Tuning a minibinder against a Bacillus DUF1796 protein

The starting design is a 63-residue minibinder with three helices and an acidic tail, modelled against a putative cysteine peptidase of the DUF1796 family from Bacillus.

Target: MKLADIKRNYHAIFSLGADCYVGFWLNQFKLRPFSGFLDWVRSPSLKDVNQLLNNRFINFLELQYLTFVCYTPEGGHNLILRDNLYNIDFVHDFLATVNTPTSFPQYTERKEKYNRRIQRFLNCTKTSEWILFVRSGGTYEEAAELEKILSSMVKHNFQVLLILDGDIEEIKELDWELKHTCVVQFKMYPVRDYIRNKDACTMLFNGITLTS

Starting design: MELSKKAFKEFAEKAEKIKKEFKERGPSKKGGAELMKSVEELSKKYGIAKNETFFTIIIDDDD

The predicted pose of the binder on its target:
């Protein structure tokens, strides 16, 4: 699937990770009117995201699977907590002024927040005529599995945009011969490097629109 | 955390103001440069890492 083939109007657009890069840029182009369940977490394994979706979120962010990893680098303003079932790190959800490595007073409120985001996602998979899923990182096999899982979840139409980091100045389209997945590769800079990322993200999202 | 509770509250209030101002802008080179300048200034004033300041500004809780 080519990049031009995904340039259309969608009724829902979701980040599938792997980090805040995708959610940030979707927001910049007004393609994400609310936070999704993977917008502000680290989800480095598309295999584990596939398992999360395939299990319909069963046991996600349950206290028995939630462990303290470390404090955020360069200041320790948050705890990094890991869901060990799906290998998802919550980097921005648990303030160090409230939570400790052994006690998470914010857990109940955060669990409810993620449950609301998940419920909105699941409702969109049943009702939205066209959905775009956007993810950074993944293998061919993981992308093929994602298409299979999304085909079982999404009632209507969907496309996937898979972004691969590479030392390539211009956007390169990769022909993985996937039915629903467009694969592109370009140099991804840290999300704070707004200026270096803007031109590539503009080329990527230009011609994609959202009608909610 | 080396920041007092009062100073952290002030930081958070200023970050929220910047968040609202930045959200009203579309993607632009000028808007991005102004954001990063605000991140640097706020981080320096309160002794908070630029990464933490940036995410405090950009993360929304609107659900």
């Amino acid at each position: 699937m080519k990049l031009a083939d995904i340039k259309r109007n969608y009724h829902a657009i979701f980040s599938l990770g792997a980090d805040c890069y995708v959610g940030f840029w979707l927001n910049q182009f007004k393609l994400r009117p609310f936070s999704g369940f993977l917008d502000w977490v680290r989800s480095p394994s598309l295999k584990d995201v596939n398992q999360l979706l395939n299990n319909r979120f069963i046991n996600f962010l349950e206290l028995q699977y939630l462990t303290f990893v470390c404090y955020t680098p360069e200041g320790g303003h948050n705890l990094i907590l890991r869901d060990n079932l799906y290998n998802i790190d919550f980097v921005h959800d648990f303030l160090a002024t409230v939570n400790t490595p052994t006690s998470f007073p914010q857990y109940t409120e955060r669990k409810e927040k993620y449950n609301r985001r998940i419920q909105r996602f699941l409702n969109c998979t049943k009702t939205s005529e066209w959905i775009l899923f956007v993810r950074s990182g993944g293998t061919y096999e993981e992308a093929a599995e994602l298409e299979k899982i999304l085909s079982s979840m999404v009632k209507h139409n969907f496309q996937v945009l898979l972004i691969l980091d590479g030392d390539i100045e211009e956007i390169k389209e990769l022909d993985w011969e996937l039915k629903h997945t467009c694969v592109v590769q370009f140099k991804m800079y840290p999300v704070r490097d707004y200026i270096r990322n803007k031109d590539a993200c503009t080329m990527l999202f230009n011609g994609i629109t959202l009608t909610s | 955390m080396e920041l007092s509770k009062k100073a952290f509250k002030e930081f958070a209030e200023k970050a929220e103001k910047i968040k609202k101002e930045f959200k009203e802008r579309g993607p632009s080179k000028k808007g991005g440069a102004e954001l990063m300048k605000s991140v640097e200034e706020l981080s320096k004033k309160y002794g908070i890492a630029k990464n933490e300041t940036f995410f405090t500004i950009i993360i929304d809780d609107d659900d």

The binder's third helix lays F54, F55 and I58 across the target's C20, F24, H92, V191 and R192. Its first helix ends near target Q28, its second begins beside target I195, and its tail aspartates pair with target R32, K113, R116 and R117. All structures and binding changes here are computed, with nothing measured in a lab.

Would K29→E be expected to raise or lower binding relative to the starting design? Prediction: raise it, most likely. At the start of the second helix, lysine rests against target I195. Glutamate keeps that contact and also reaches target K198, whose positive charge probably suits an acidic neighbour. The replacement is kept.

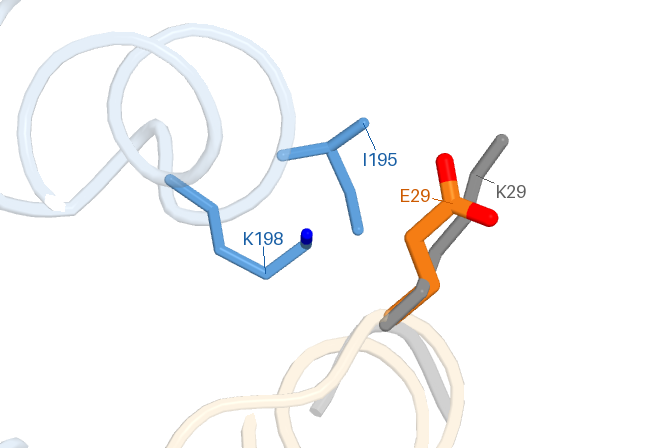
K29→E beside target I195 and K198, with the old side chain gray, the new one orange and target residues blue. Each close-up shows one of several predicted models, with close polar atoms joined by dashes; a bond that most other predictions lack is treated as absent in the text.

Is the E29→I mutant a stronger or weaker predicted binder than the best design so far? Prediction: weaker. Isoleucine touches target K198 but loses I195, and cannot offer the negative charge that seems useful here. Elsewhere, a backbone hydrogen bond to target K30 disappears and one to R120 appears. Glutamate stays.

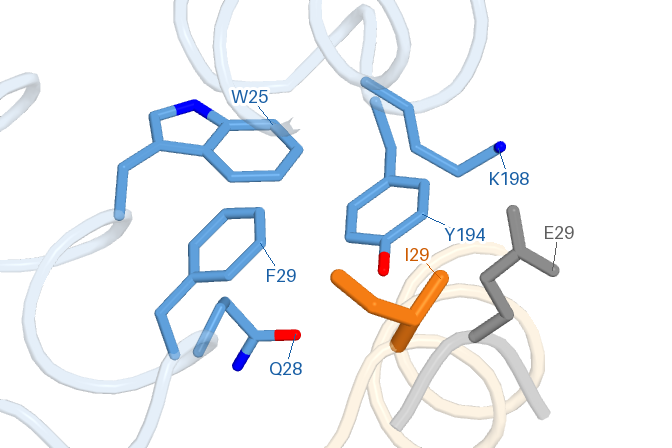
E29→I near target W25, Q28, F29, Y194 and K198, with the old binder laid onto the new pose.

Is modelled binding better after F8→E, or not? Prediction: better, yes. This first-helix phenylalanine has no steady contact with the target. Glutamate hydrogen-bonds to target H77 and touches L95, while binder F11 also settles against that histidine. A polar partner for the histidine ring may explain the gain, and E8 is carried forward.

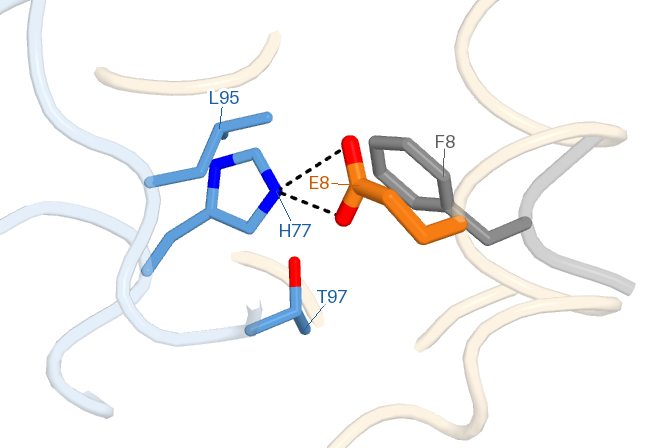
F8→E with target H77, L95 and T97.

Is K23→F an expected improvement over the best design so far? Prediction: yes, an improvement. Near the end of the first helix, lysine contributes a backbone hydrogen bond to target K30. Phenylalanine instead lies against target F24, N27 and Q28, while binder E24 takes over the backbone bond. The ring plausibly adds useful packing along this target helix, and it is kept.

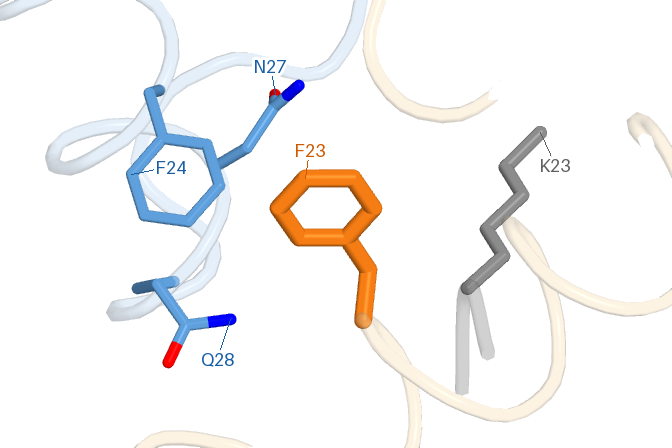
K23→F with target F24, N27 and Q28.

Would F23→I be expected to raise or lower binding from there? Prediction: lower it, most likely, and by a lot. Isoleucine takes the backbone bond to target K30 back from binder E24 but loses the packing against target F24, N27 and Q28. Being hydrophobic is apparently not enough without the ring's reach and flat face. Phenylalanine stays.

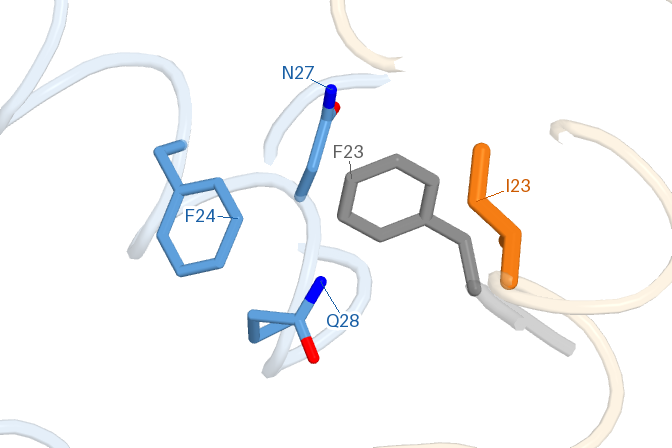
F23→I with target F24, N27 and Q28.

Is the mutant combining L3→I and F55→Y a stronger or weaker predicted binder? Prediction: neither, about on par with the best design so far. Neither side chain at loop position 3 makes steady target contact. In the third helix, tyrosine meets target C20, H92 and V191 just as phenylalanine does, with no new hydrogen bond from its hydroxyl. Neither replacement is kept.

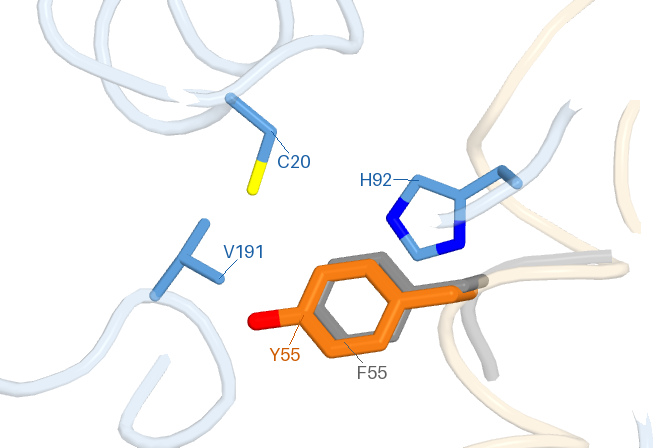
F55→Y with target C20, H92 and V191.

Is computed binding better after N51→R, or not? Prediction: not better, essentially unchanged. This third-helix asparagine touches target E74 and hydrogen-bonds to R192. Arginine spreads over target P73, E74 and R192, but gives up the hydrogen bond and brings its positive charge near target R42. The effects may cancel, and asparagine stays.

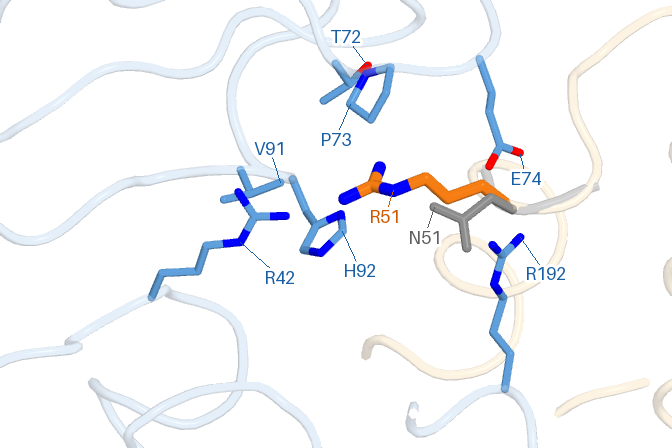
N51→R with target R42, T72, P73, E74, V91, H92 and R192.

Is F54→Q an expected improvement over the best design so far? Prediction: no, a large step backward. The third-helix phenylalanine sits against target V191 and R192. With glutamine, the binder cannot be placed reliably, so its new contacts are unknown. A flexible polar side chain probably makes a poor substitute for the ring, which is retained.

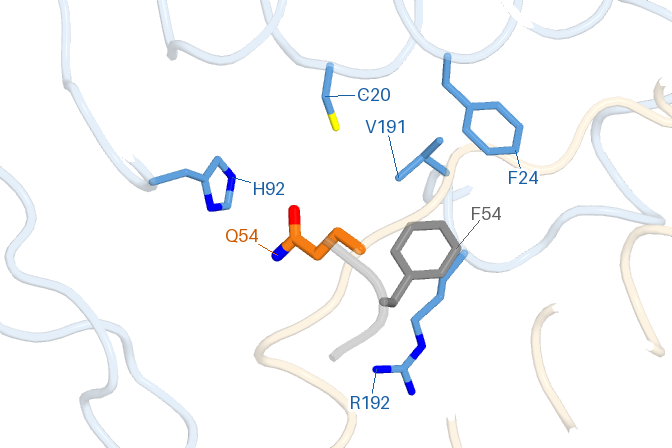
F54→Q laid onto the earlier design's pose, with target C20, F24, H92, V191 and R192.

Would E8→F and F54→L together be expected to raise or lower binding? Prediction: lower it sharply, most likely. In the best design so far, binder E8 only grazes target L95 and T97, and phenylalanine there rests on L95. Leucine at 54 still meets target V191 and R192, but binder N51 loses its hydrogen bond to R192 and binder F55 its contact with V191. The smaller side chain may unsettle the third helix, although the two replacements' effects cannot be separated. Both are dropped.

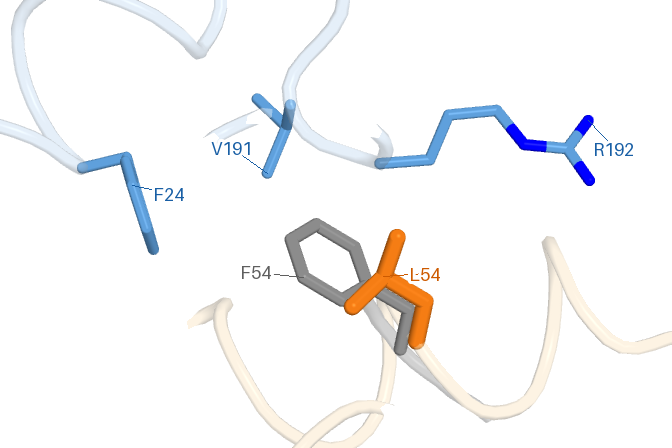
F54→L with target F24, V191 and R192.

Is the mutant with G32→E and I48→V a stronger or weaker predicted binder than the best design so far? Prediction: stronger. Glycine in the second helix just brushes target Y194. Glutamate lies against Y194 and I195 and makes a backbone hydrogen bond to Y194, as binder S28 loses its own. The added packing may outweigh the nearby negative charge of target D193. At loop position 48, valine touches target H77 as isoleucine does. Neither replacement can be credited alone, and both are carried forward.

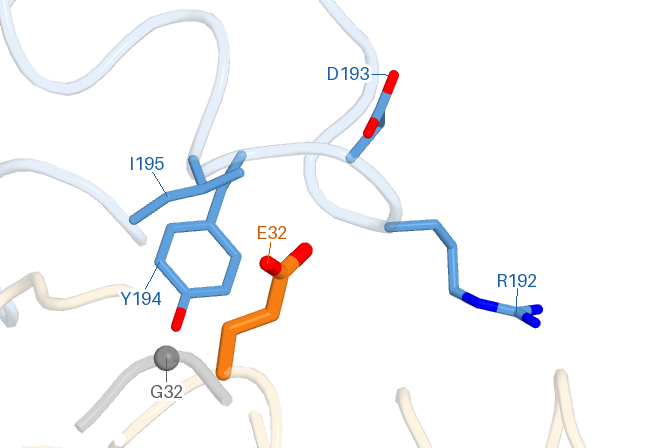
G32→E with target R192, D193, Y194 and I195.

Is modelled binding better after N51→R in this updated design? Prediction: not better, about the same. Arginine keeps asparagine's contacts with target E74 and R192 but loses the hydrogen bond, and sits near the positive charges of target R42 and R192. Attraction to the acidic E74 may offset those costs. Asparagine stays.

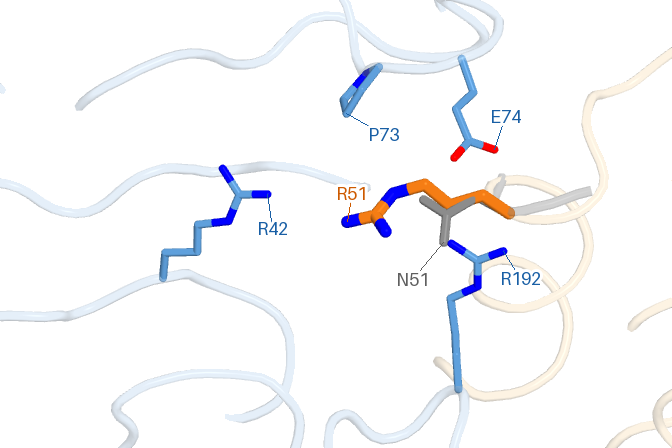
N51→R with target R42, P73, E74 and R192.

Is A49→S an expected improvement over the best design so far? Prediction: no, it's on par. Alanine, in the loop before the third helix, touches target E74. Serine does too, and adds a hydrogen bond to that residue's backbone. The bond may only repay the cost of taking the hydroxyl out of water. Alanine stays.

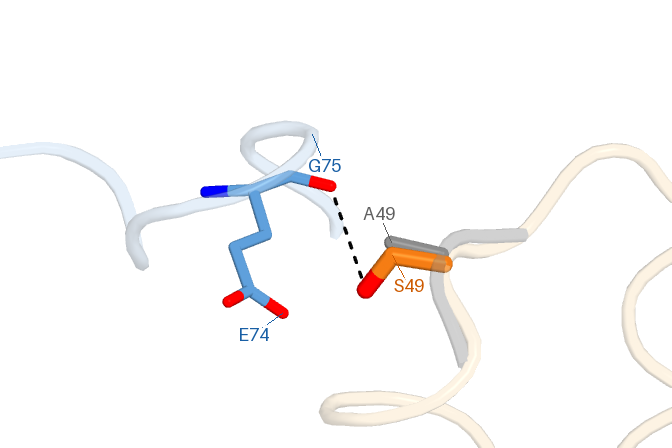
A49→S with target E74 and G75.

Would E16→K be expected to raise or lower binding? Prediction: neither, it would likely leave binding unchanged. This first-helix position has no steady target contact with either charge, which probably explains its tolerance. Binder K19 comes near the similarly charged target R32 at no apparent cost. The replacement is not kept.

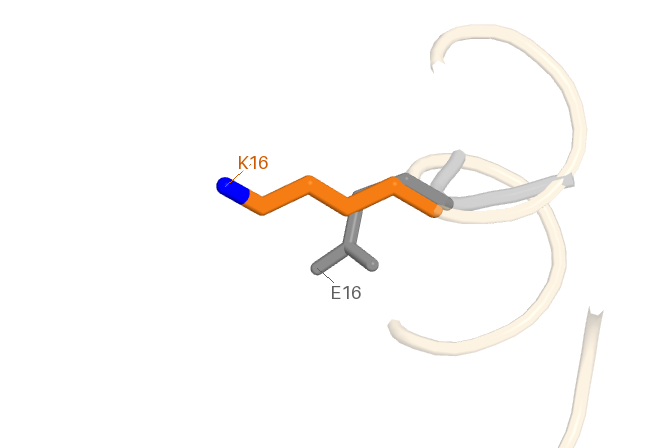
E16→K, with no target residue close enough to be drawn.

Is the mutant pairing L3→I with N51→R a stronger or weaker predicted binder? Prediction: neither, about level with the best design so far. Position 3 loses its faint contact with target H77 and T97. Arginine again gives up asparagine's hydrogen bond and lies over target P73, E74 and R192, close to like charges. Binder E52 gains a hydrogen bond to target N78, while binder E8 and F11 lose their hold on target H77. These shifts do not clearly explain the even result, and neither replacement is kept.

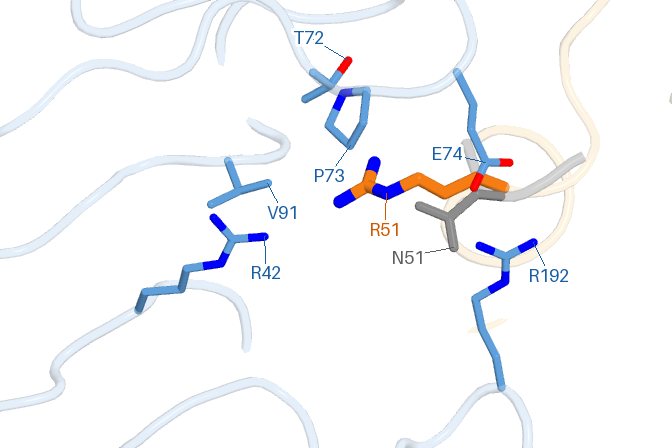
N51→R with target R42, T72, P73, E74, V91 and R192.

Is computed binding better after E32→D, or not? Prediction: not better, roughly unchanged. The shorter acid still lies against target Y194 and I195, hydrogen-bonds to Y194, and exchanges the close approach to target D193 for a salt bridge with K198. Binder L35 and F54 also reach Y194, but binder E29 loses I195, perhaps offsetting the gains. Glutamate stays.

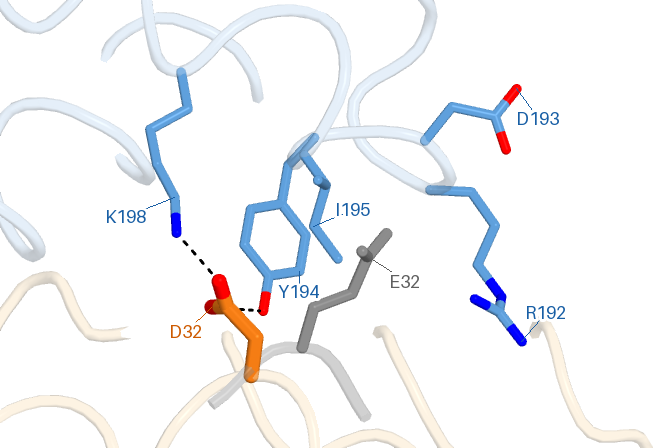
E32→D with target R192, D193, Y194, I195 and K198.

Is A49→T an expected improvement over the best design so far? Prediction: no, it's on par. Like serine, threonine keeps alanine's contact with target E74 and hydrogen-bonds to its backbone. Neither the hydroxyl nor the extra bulk seems to add much, so alanine stays.

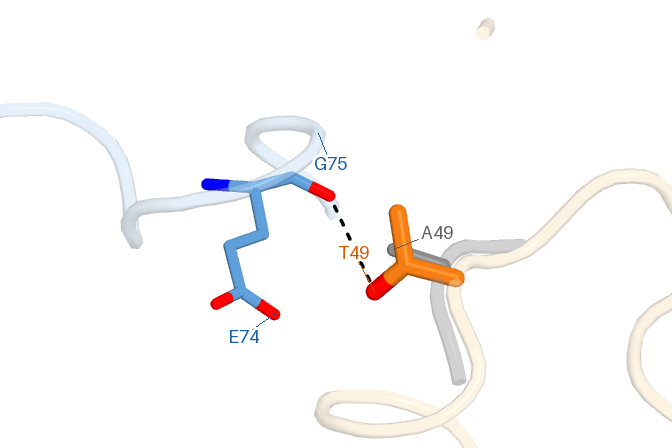
A49→T with target E74 and G75.

The best design overall carries F8→E, K23→F, K29→E, G32→E and I48→V. Its interface is modelled with confidence, and its predicted binding is far better than the starting design's.

Final design: MELSKKAEKEFAEKAEKIKKEFFERGPSEKGEAELMKSVEELSKKYGVAKNETFFTIIIDDDD

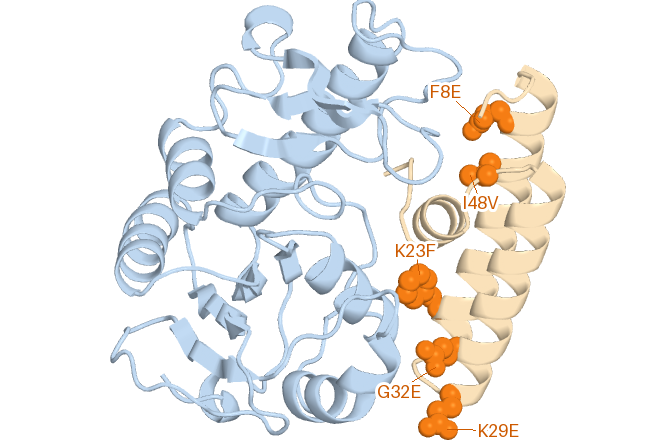
The whole final complex, with the target pale blue, the binder pale orange and side chains that differ from the start as orange spheres.

Against this target, the predictions favor aromatic rings at binder position 23, facing target F24, N27 and Q28, and at 54, facing target V191 and R192. Either phenylalanine or tyrosine serves at 55. They also favor glutamate at 8, near target H77, and at 29, near target I195 and K198. Either acid fits at 32, against target Y194, though the gain there is seen only together with valine at 48. The acidic tail pairs with the target's basic patch, but no mutant tests it.

The predictions argue against isoleucine at 23 or 29, lysine at either, and glutamine at 54. Leucine at 54 is also suspect, though it is tried only alongside phenylalanine at 8. A hydroxyl at 49, arginine at 51 and a charge reversal at 16 bring no expected gain, a reminder that a new contact or charge need not make a better design.